# Reading a nanobody interface on a bacterial dehydratase

A histidine sits on a strand of 3-hydroxyacyl-[acyl-carrier-protein] dehydratase from Actinomycetes, among glutamates, arginines and a few hydrophobic side chains. This surface is our nanobody's target.

Target: MTKSRRFDADALQRMLPHRQPFALLDRVEVSEPGANGVGLKNISISDPVFAGHFPGHAVYPGVLLIEAAGHTCGIVENAAAEADAPPKLGYLAGIRKFSFKQTVHPGDQVEFHVRRRAVLGDLFEYECRLIVDTKTVAEGNIAVATRPIEG

Starting nanobody: QVQLVESGGGLVQAGGSLRLSCAVSGRTSSTYAVGWFRQAPGKEREFVATISIITDKPLYADSVKGRFTISRDTAKNMVFLQMNSLKIEDTALYYCAVGDPWRYDNVGDPSSYGYWGQGTQVTVSS

Numbering runs sequentially along each chain, without an antibody scheme. Every structure, gain, loss and tie here is a computational estimate, not a measurement. Each mutant changes the parent, the best nanobody so far, and is compared with it.

## 1. S30V, W102D, V107Q

How do these changes affect complex formation?

Prediction: It is strongly disfavoured, with no reliable pose. In the parent, CDR3's W102 lies against target H113, V114, R115 and E127 through R129, while V107 touches target T134 and S30 contributes little. A small, charged aspartate plausibly cannot replace the broad ring, though the changes are not separated.

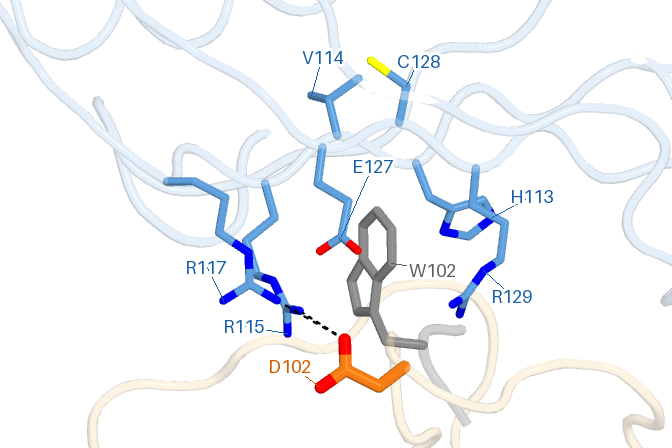
W102D near target H113, R115 and R129, with the old side chain gray, the new one orange and target residues blue. In every panel, a dashed line is a polar contact in that particular model; the discussion ignores those that don't recur across predictions.

## 2. Y32W, S52N, G99A

What happens to target engagement?

Prediction: Probably little change, so the parent stays. CDR1's Y32 only grazes the target, whereas W32 rests on target E111, H113, I131 and T134. N52 preserves the hydrogen bond to target E111, and position 99 remains out of contact. Packing lost by binder I53 and I54 may offset the larger ring's gains.

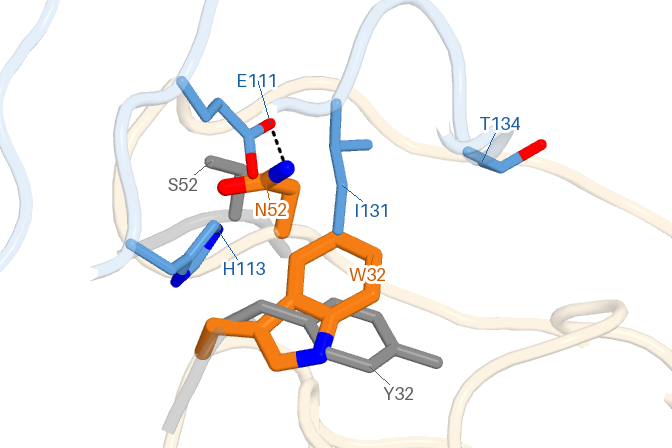
Y32W and S52N beside target E111, H113, I131 and T134.

## 3. S30R, Y32F, D105L

Which way do these changes push binding?

Prediction: Downward, with no dependable pose. CDR3's D105 hydrogen-bonds to target T136, which a leucine side chain cannot do. R30 also brings positive charge near target R115, and F32 lacks tyrosine's hydroxyl. Any could contribute.

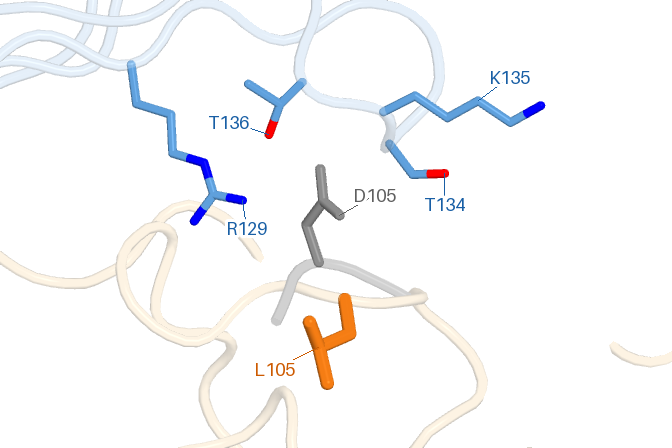
D105L laid onto the parent's pose, near target K135 and T136.

## 4. S52N, I53V

How does complex formation respond to this CDR2 pair?

Prediction: It is favoured, and this mutant becomes the parent. N52 still bonds to target E111. V53 keeps its backbone bond to target R6 but leaves target V38. Binder T28 gains packing on target S31, while binder S29 and V107 lose contacts. These exchanges do not clearly explain the gain.

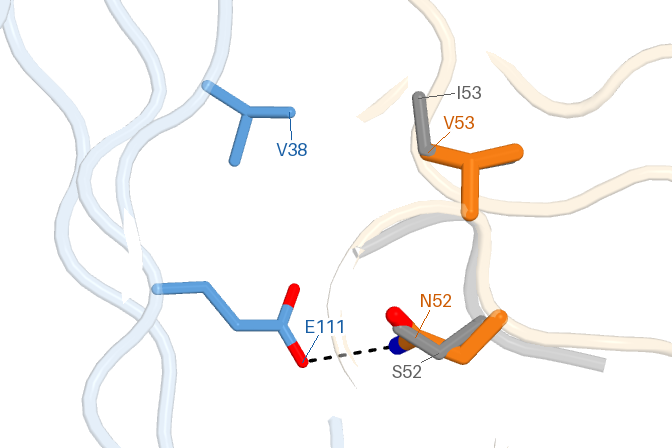
I53V and S52N with target V38 and E111.

## 5. I54T, T55S, D56G

What follows for target engagement?

Prediction: Probably much weaker engagement, without a reliable pose. I54 nestles among target residues including V38 and L40, T55 touches target Q109 and E111, and D56 forms salt bridges with target R6 and R27. Shrinking all three likely strips CDR2 of both packing and charge pairing.

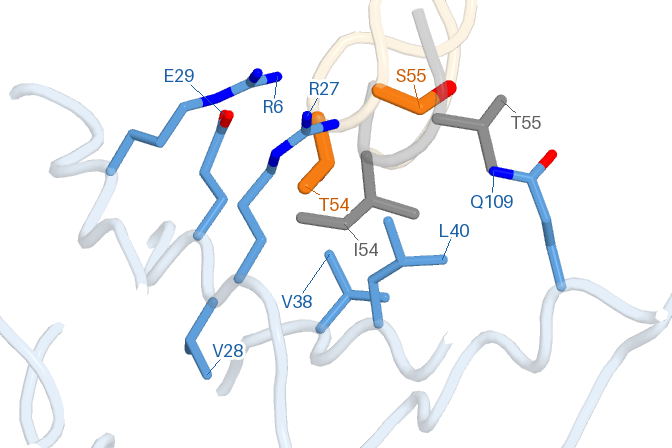
I54T and T55S laid onto the parent's pose, near target R27, V38, L40 and Q109.

## 6. T28D, V53A, P101H

In which direction does binding move?

Prediction: Sharply downward, and no pose is convincing. CDR3's P101 sits against target H113, its backbone bonded to target R129. Histidine is bulkier and lacks proline's backbone restraint, which may unsettle the loop. T28D also alters a contact with target S31, and V53A trims CDR2.

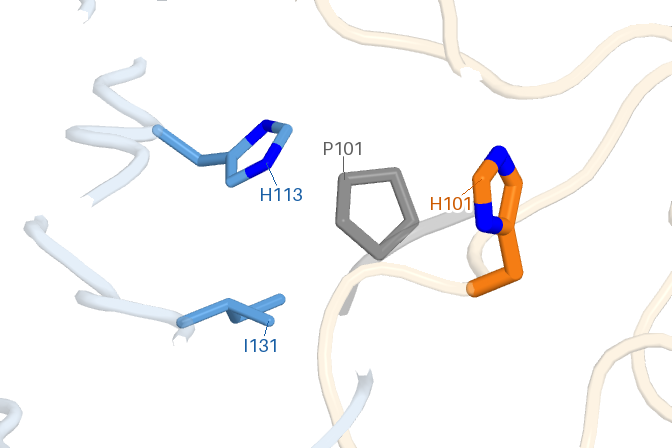
P101H laid onto the parent's pose, beside target H113 and I131.

## 7. Y32W, R103D

What is the outcome for complex formation?

Prediction: It is strongly disfavoured, leaving no trustworthy pose. Y32 rests on target H113, and R103 only brushes target R129. Tryptophan was tolerated in mutant 2, and aspartate might be expected to suit a nearby arginine, so the contacts do not explain this loss.

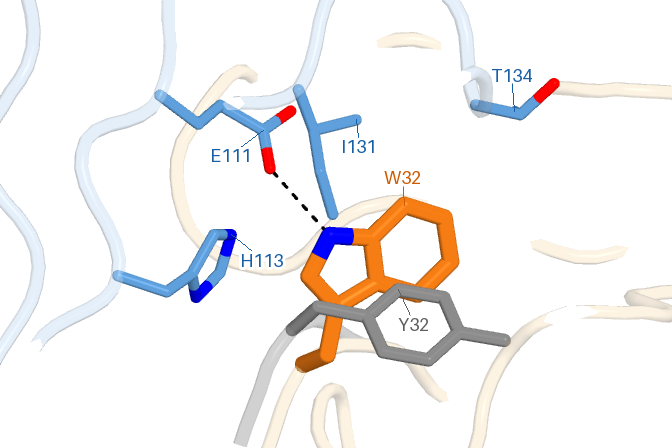
Y32W near target E111, H113, I131 and T134.

## 8. N52Y, I54S, D105E

What is the consequence for engagement?

Prediction: Probably far weaker engagement, with the pose unresolved. Tyrosine may crowd N52's bonding site at target E111, while serine gives up I54's hydrophobic bulk against target V38 and L40. D105 has no stable contact to lose in this parent, so suspicion falls mainly on CDR2.

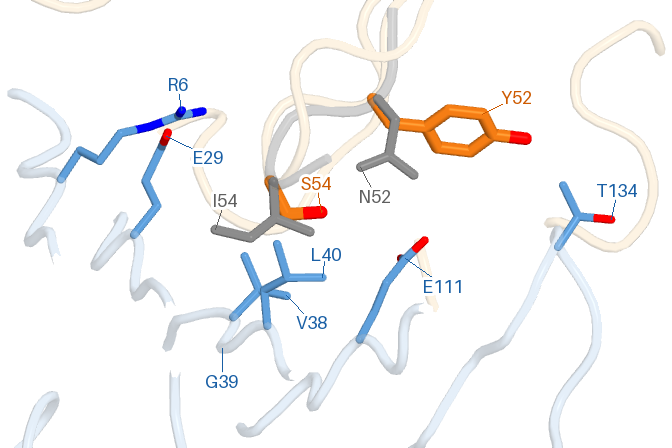
I54S and N52Y laid onto the parent's pose, near target V38, L40 and E111.

## 9. G26K, P101Y

Where do these changes send binding?

Prediction: Steeply downward, with no settled pose. CDR1's G26 merely skims target T2, whereas P101 contacts target H113 and R129. As in mutant 6, replacing proline with a larger ring may disturb CDR3, though losing glycine's flexibility could also matter.

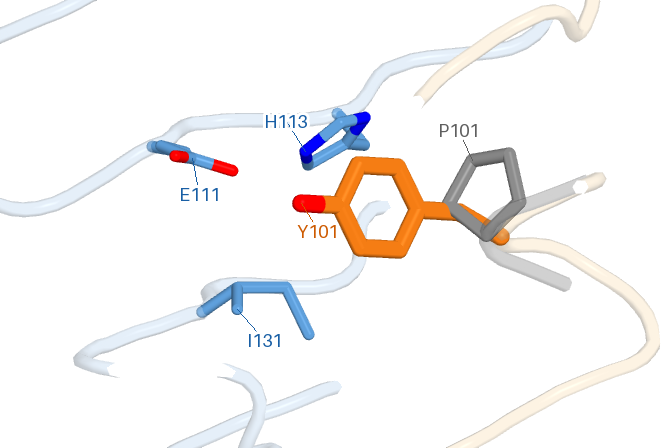
P101Y near target E111, H113 and I131.

## 10. Y32W, A33L, R103D

How does this combination affect complex formation?

Prediction: It is favoured, giving a new parent. W32 keeps the packing on target H113, reaches I131 and hydrogen-bonds to E111. D103 makes no stable contact. Binder Y104 gains a bond to target T134's backbone, while V53 loses its bond to target R6.

Only A33L separates this from mutant 7, so leucine makes the difference in this background. It only grazes target T134 and may act by supporting the neighbouring loops.

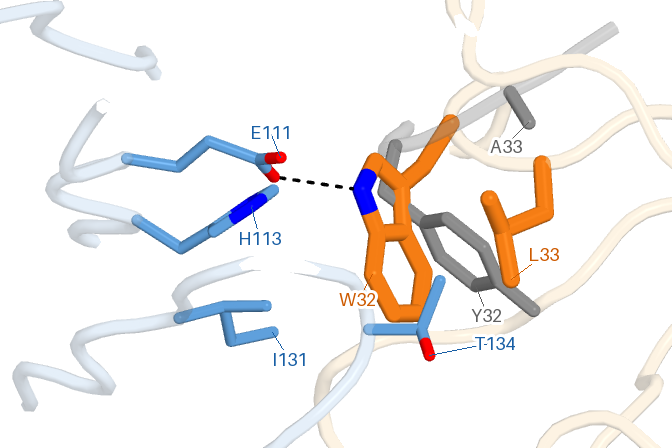
Y32W and A33L with target E111, H113, I131 and T134.

## 11. S29W, I54E

What becomes of target engagement?

Prediction: Probably much weaker engagement, with no credible pose. S29 sits against target N36, where tryptophan may not fit. I54 rests on target V38, and glutamate would put charge on that hydrophobic spot, near target E29 and E111.

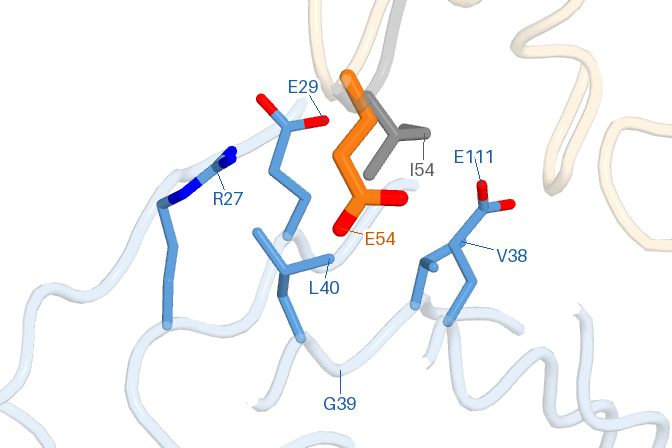
I54E laid onto the parent's pose, near target E29, V38, L40 and E111.

## 12. S30D, G99A, D100S

Which way does binding shift?

Prediction: Upward, and all three changes carry forward. None of these positions holds a steady target contact before or after. However, binder Y104 gains a backbone bond to target R129, and framework R72 no longer sits near the like-charged target R6. The benefit seems indirect, perhaps through loop shape.

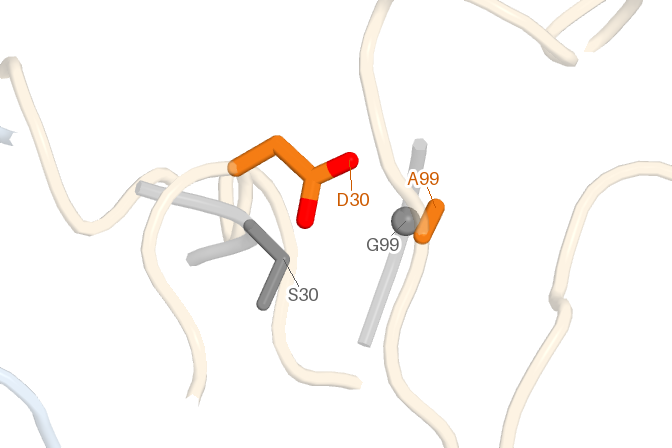
S30D and G99A, with no target residue close enough to draw.

## 13. R27K, L59G, P101F

How does complex formation fare?

Prediction: It is strongly disfavoured. Binder positions 27 and 59 lose only faint contacts. F101 packs against target H113, R129 and I131, but proline's backbone bond to R129 disappears. Binder Y104 also loses its bond to R129 and its packing on target T134. Extra ring contact apparently cannot make up for these losses.

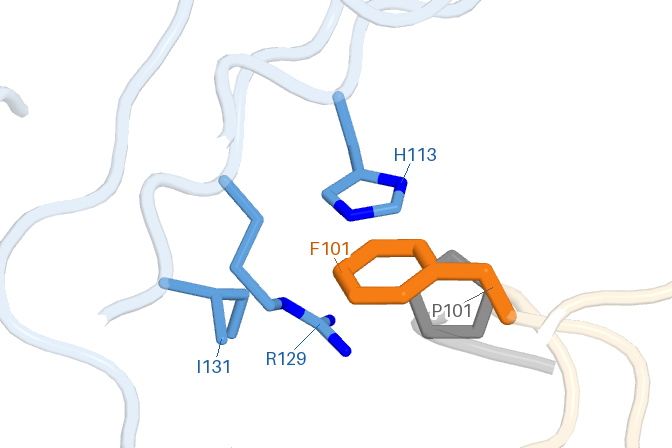
P101F against target H113, R129 and I131.

## 14. K57A, V107T

What do these changes mean for engagement?

Prediction: Probably weaker engagement. Alanine removes the hydrogen bond from CDR2's K57 to target Q109, while T107 grazes target T134 much as valine does. Binder Y104 also loses its bonds to target R129 and T134, so the cost may be spread across both loops.

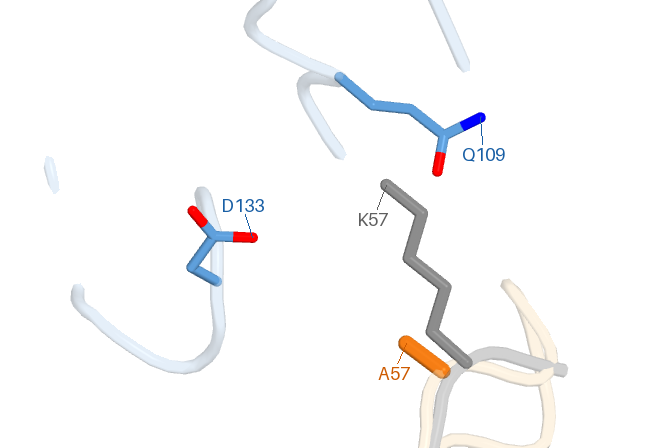
K57A near target Q109 and D133.

## 15. K57R, P101F

In which direction is binding pushed?

Prediction: Far downward. R57 keeps the bond to target Q109 and adds a salt bridge to target D133. Yet F101 again trades the backbone bond to target R129 for packing, and binder Y104 loses the same contacts as in mutant 13. The repetition points to P101F, although it is never tested alone.

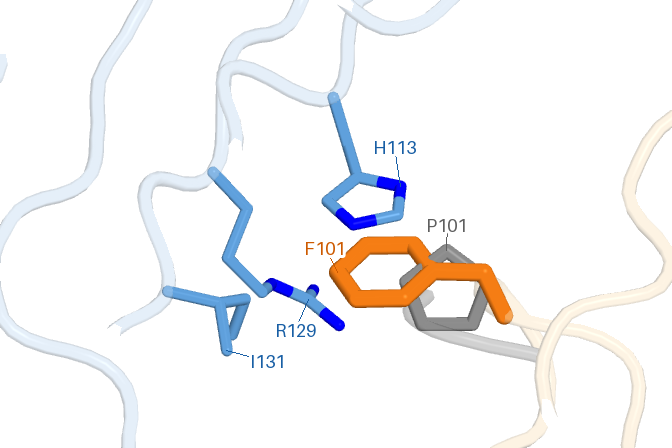
P101F beside target H113, R129 and I131.

## 16. W32K, N52R, K57Q

What happens to complex formation?

Prediction: It is strongly disfavoured, with no dependable pose. W32 and N52 both bond to target E111, and K57 to target Q109. Positive charges might seem to suit E111, but lysine lacks the flat ring that covers target H113 and I131, and arginine may be too long for position 52.

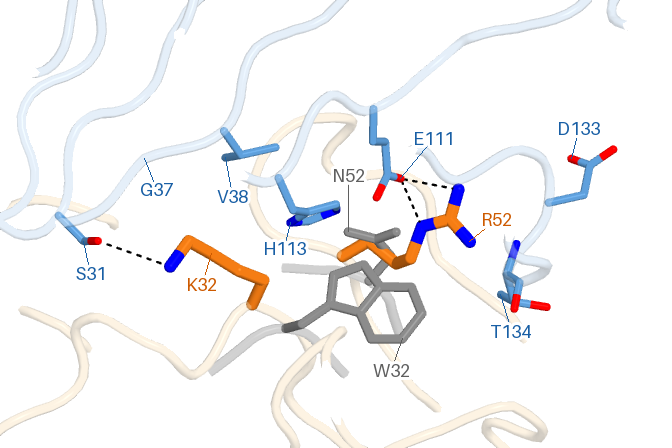
W32K and N52R near target E111, H113 and T134.

## 17. N52D, W102F

How does target engagement respond?

Prediction: Probably far weaker engagement, without a reliable pose. Aspartate replaces N52's hydrogen-bond donor with a charge likely to repel target E111. Phenylalanine may cover too little of the patch W102 occupies, between target H113, R115 and R129. Either could be responsible.

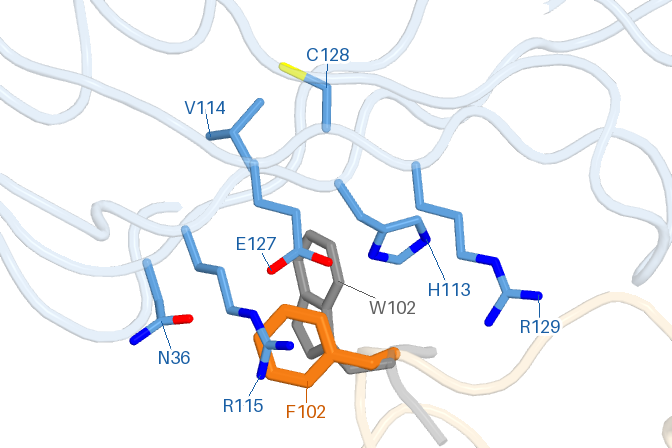
W102F laid onto the parent's pose, near target H113, R115, E127 and R129.

## What this target asks of a binder

Mutant 12 is the best overall, with a confidently modelled interface and far better predicted binding than the start. It carries S30D, Y32W, A33L, S52N, I53V, G99A, D100S and R103D.

Final nanobody: QVQLVESGGGLVQAGGSLRLSCAVSGRTSDTWLVGWFRQAPGKEREFVATINVITDKPLYADSVKGRFTISRDTAKNMVFLQMNSLKIEDTALYYCAVASPWDYDNVGDPSSYGYWGQGTQVTVSS

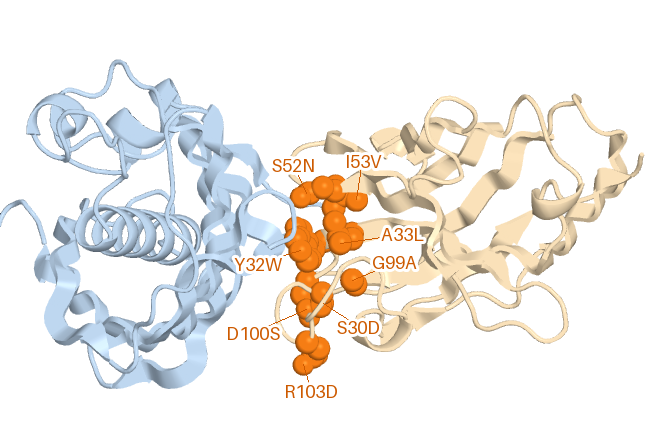
The final complex, with the target pale blue, the binder pale orange and side chains that differ from the start as orange spheres.

The predictions favour ring-shaped side chains around target H113: binder W102 across the adjacent strands, P101 bonding through its backbone to target R129, and W32, paired with L33, reaching target E111 and I131. Binder Y104 adds bonds to target R129 and T134. In CDR2, they favour a compact, neutral donor at 52 for target E111, hydrophobic I54 against target V38, and a long donor such as K57 for target Q109.

They disfavour mutants with larger rings at binder position 101, smaller side chains at 102, polar ones at 54, or bulk or charge at 52. Because changes come in groups, these preferences are inferences, and added contacts alone do not guarantee better predicted binding.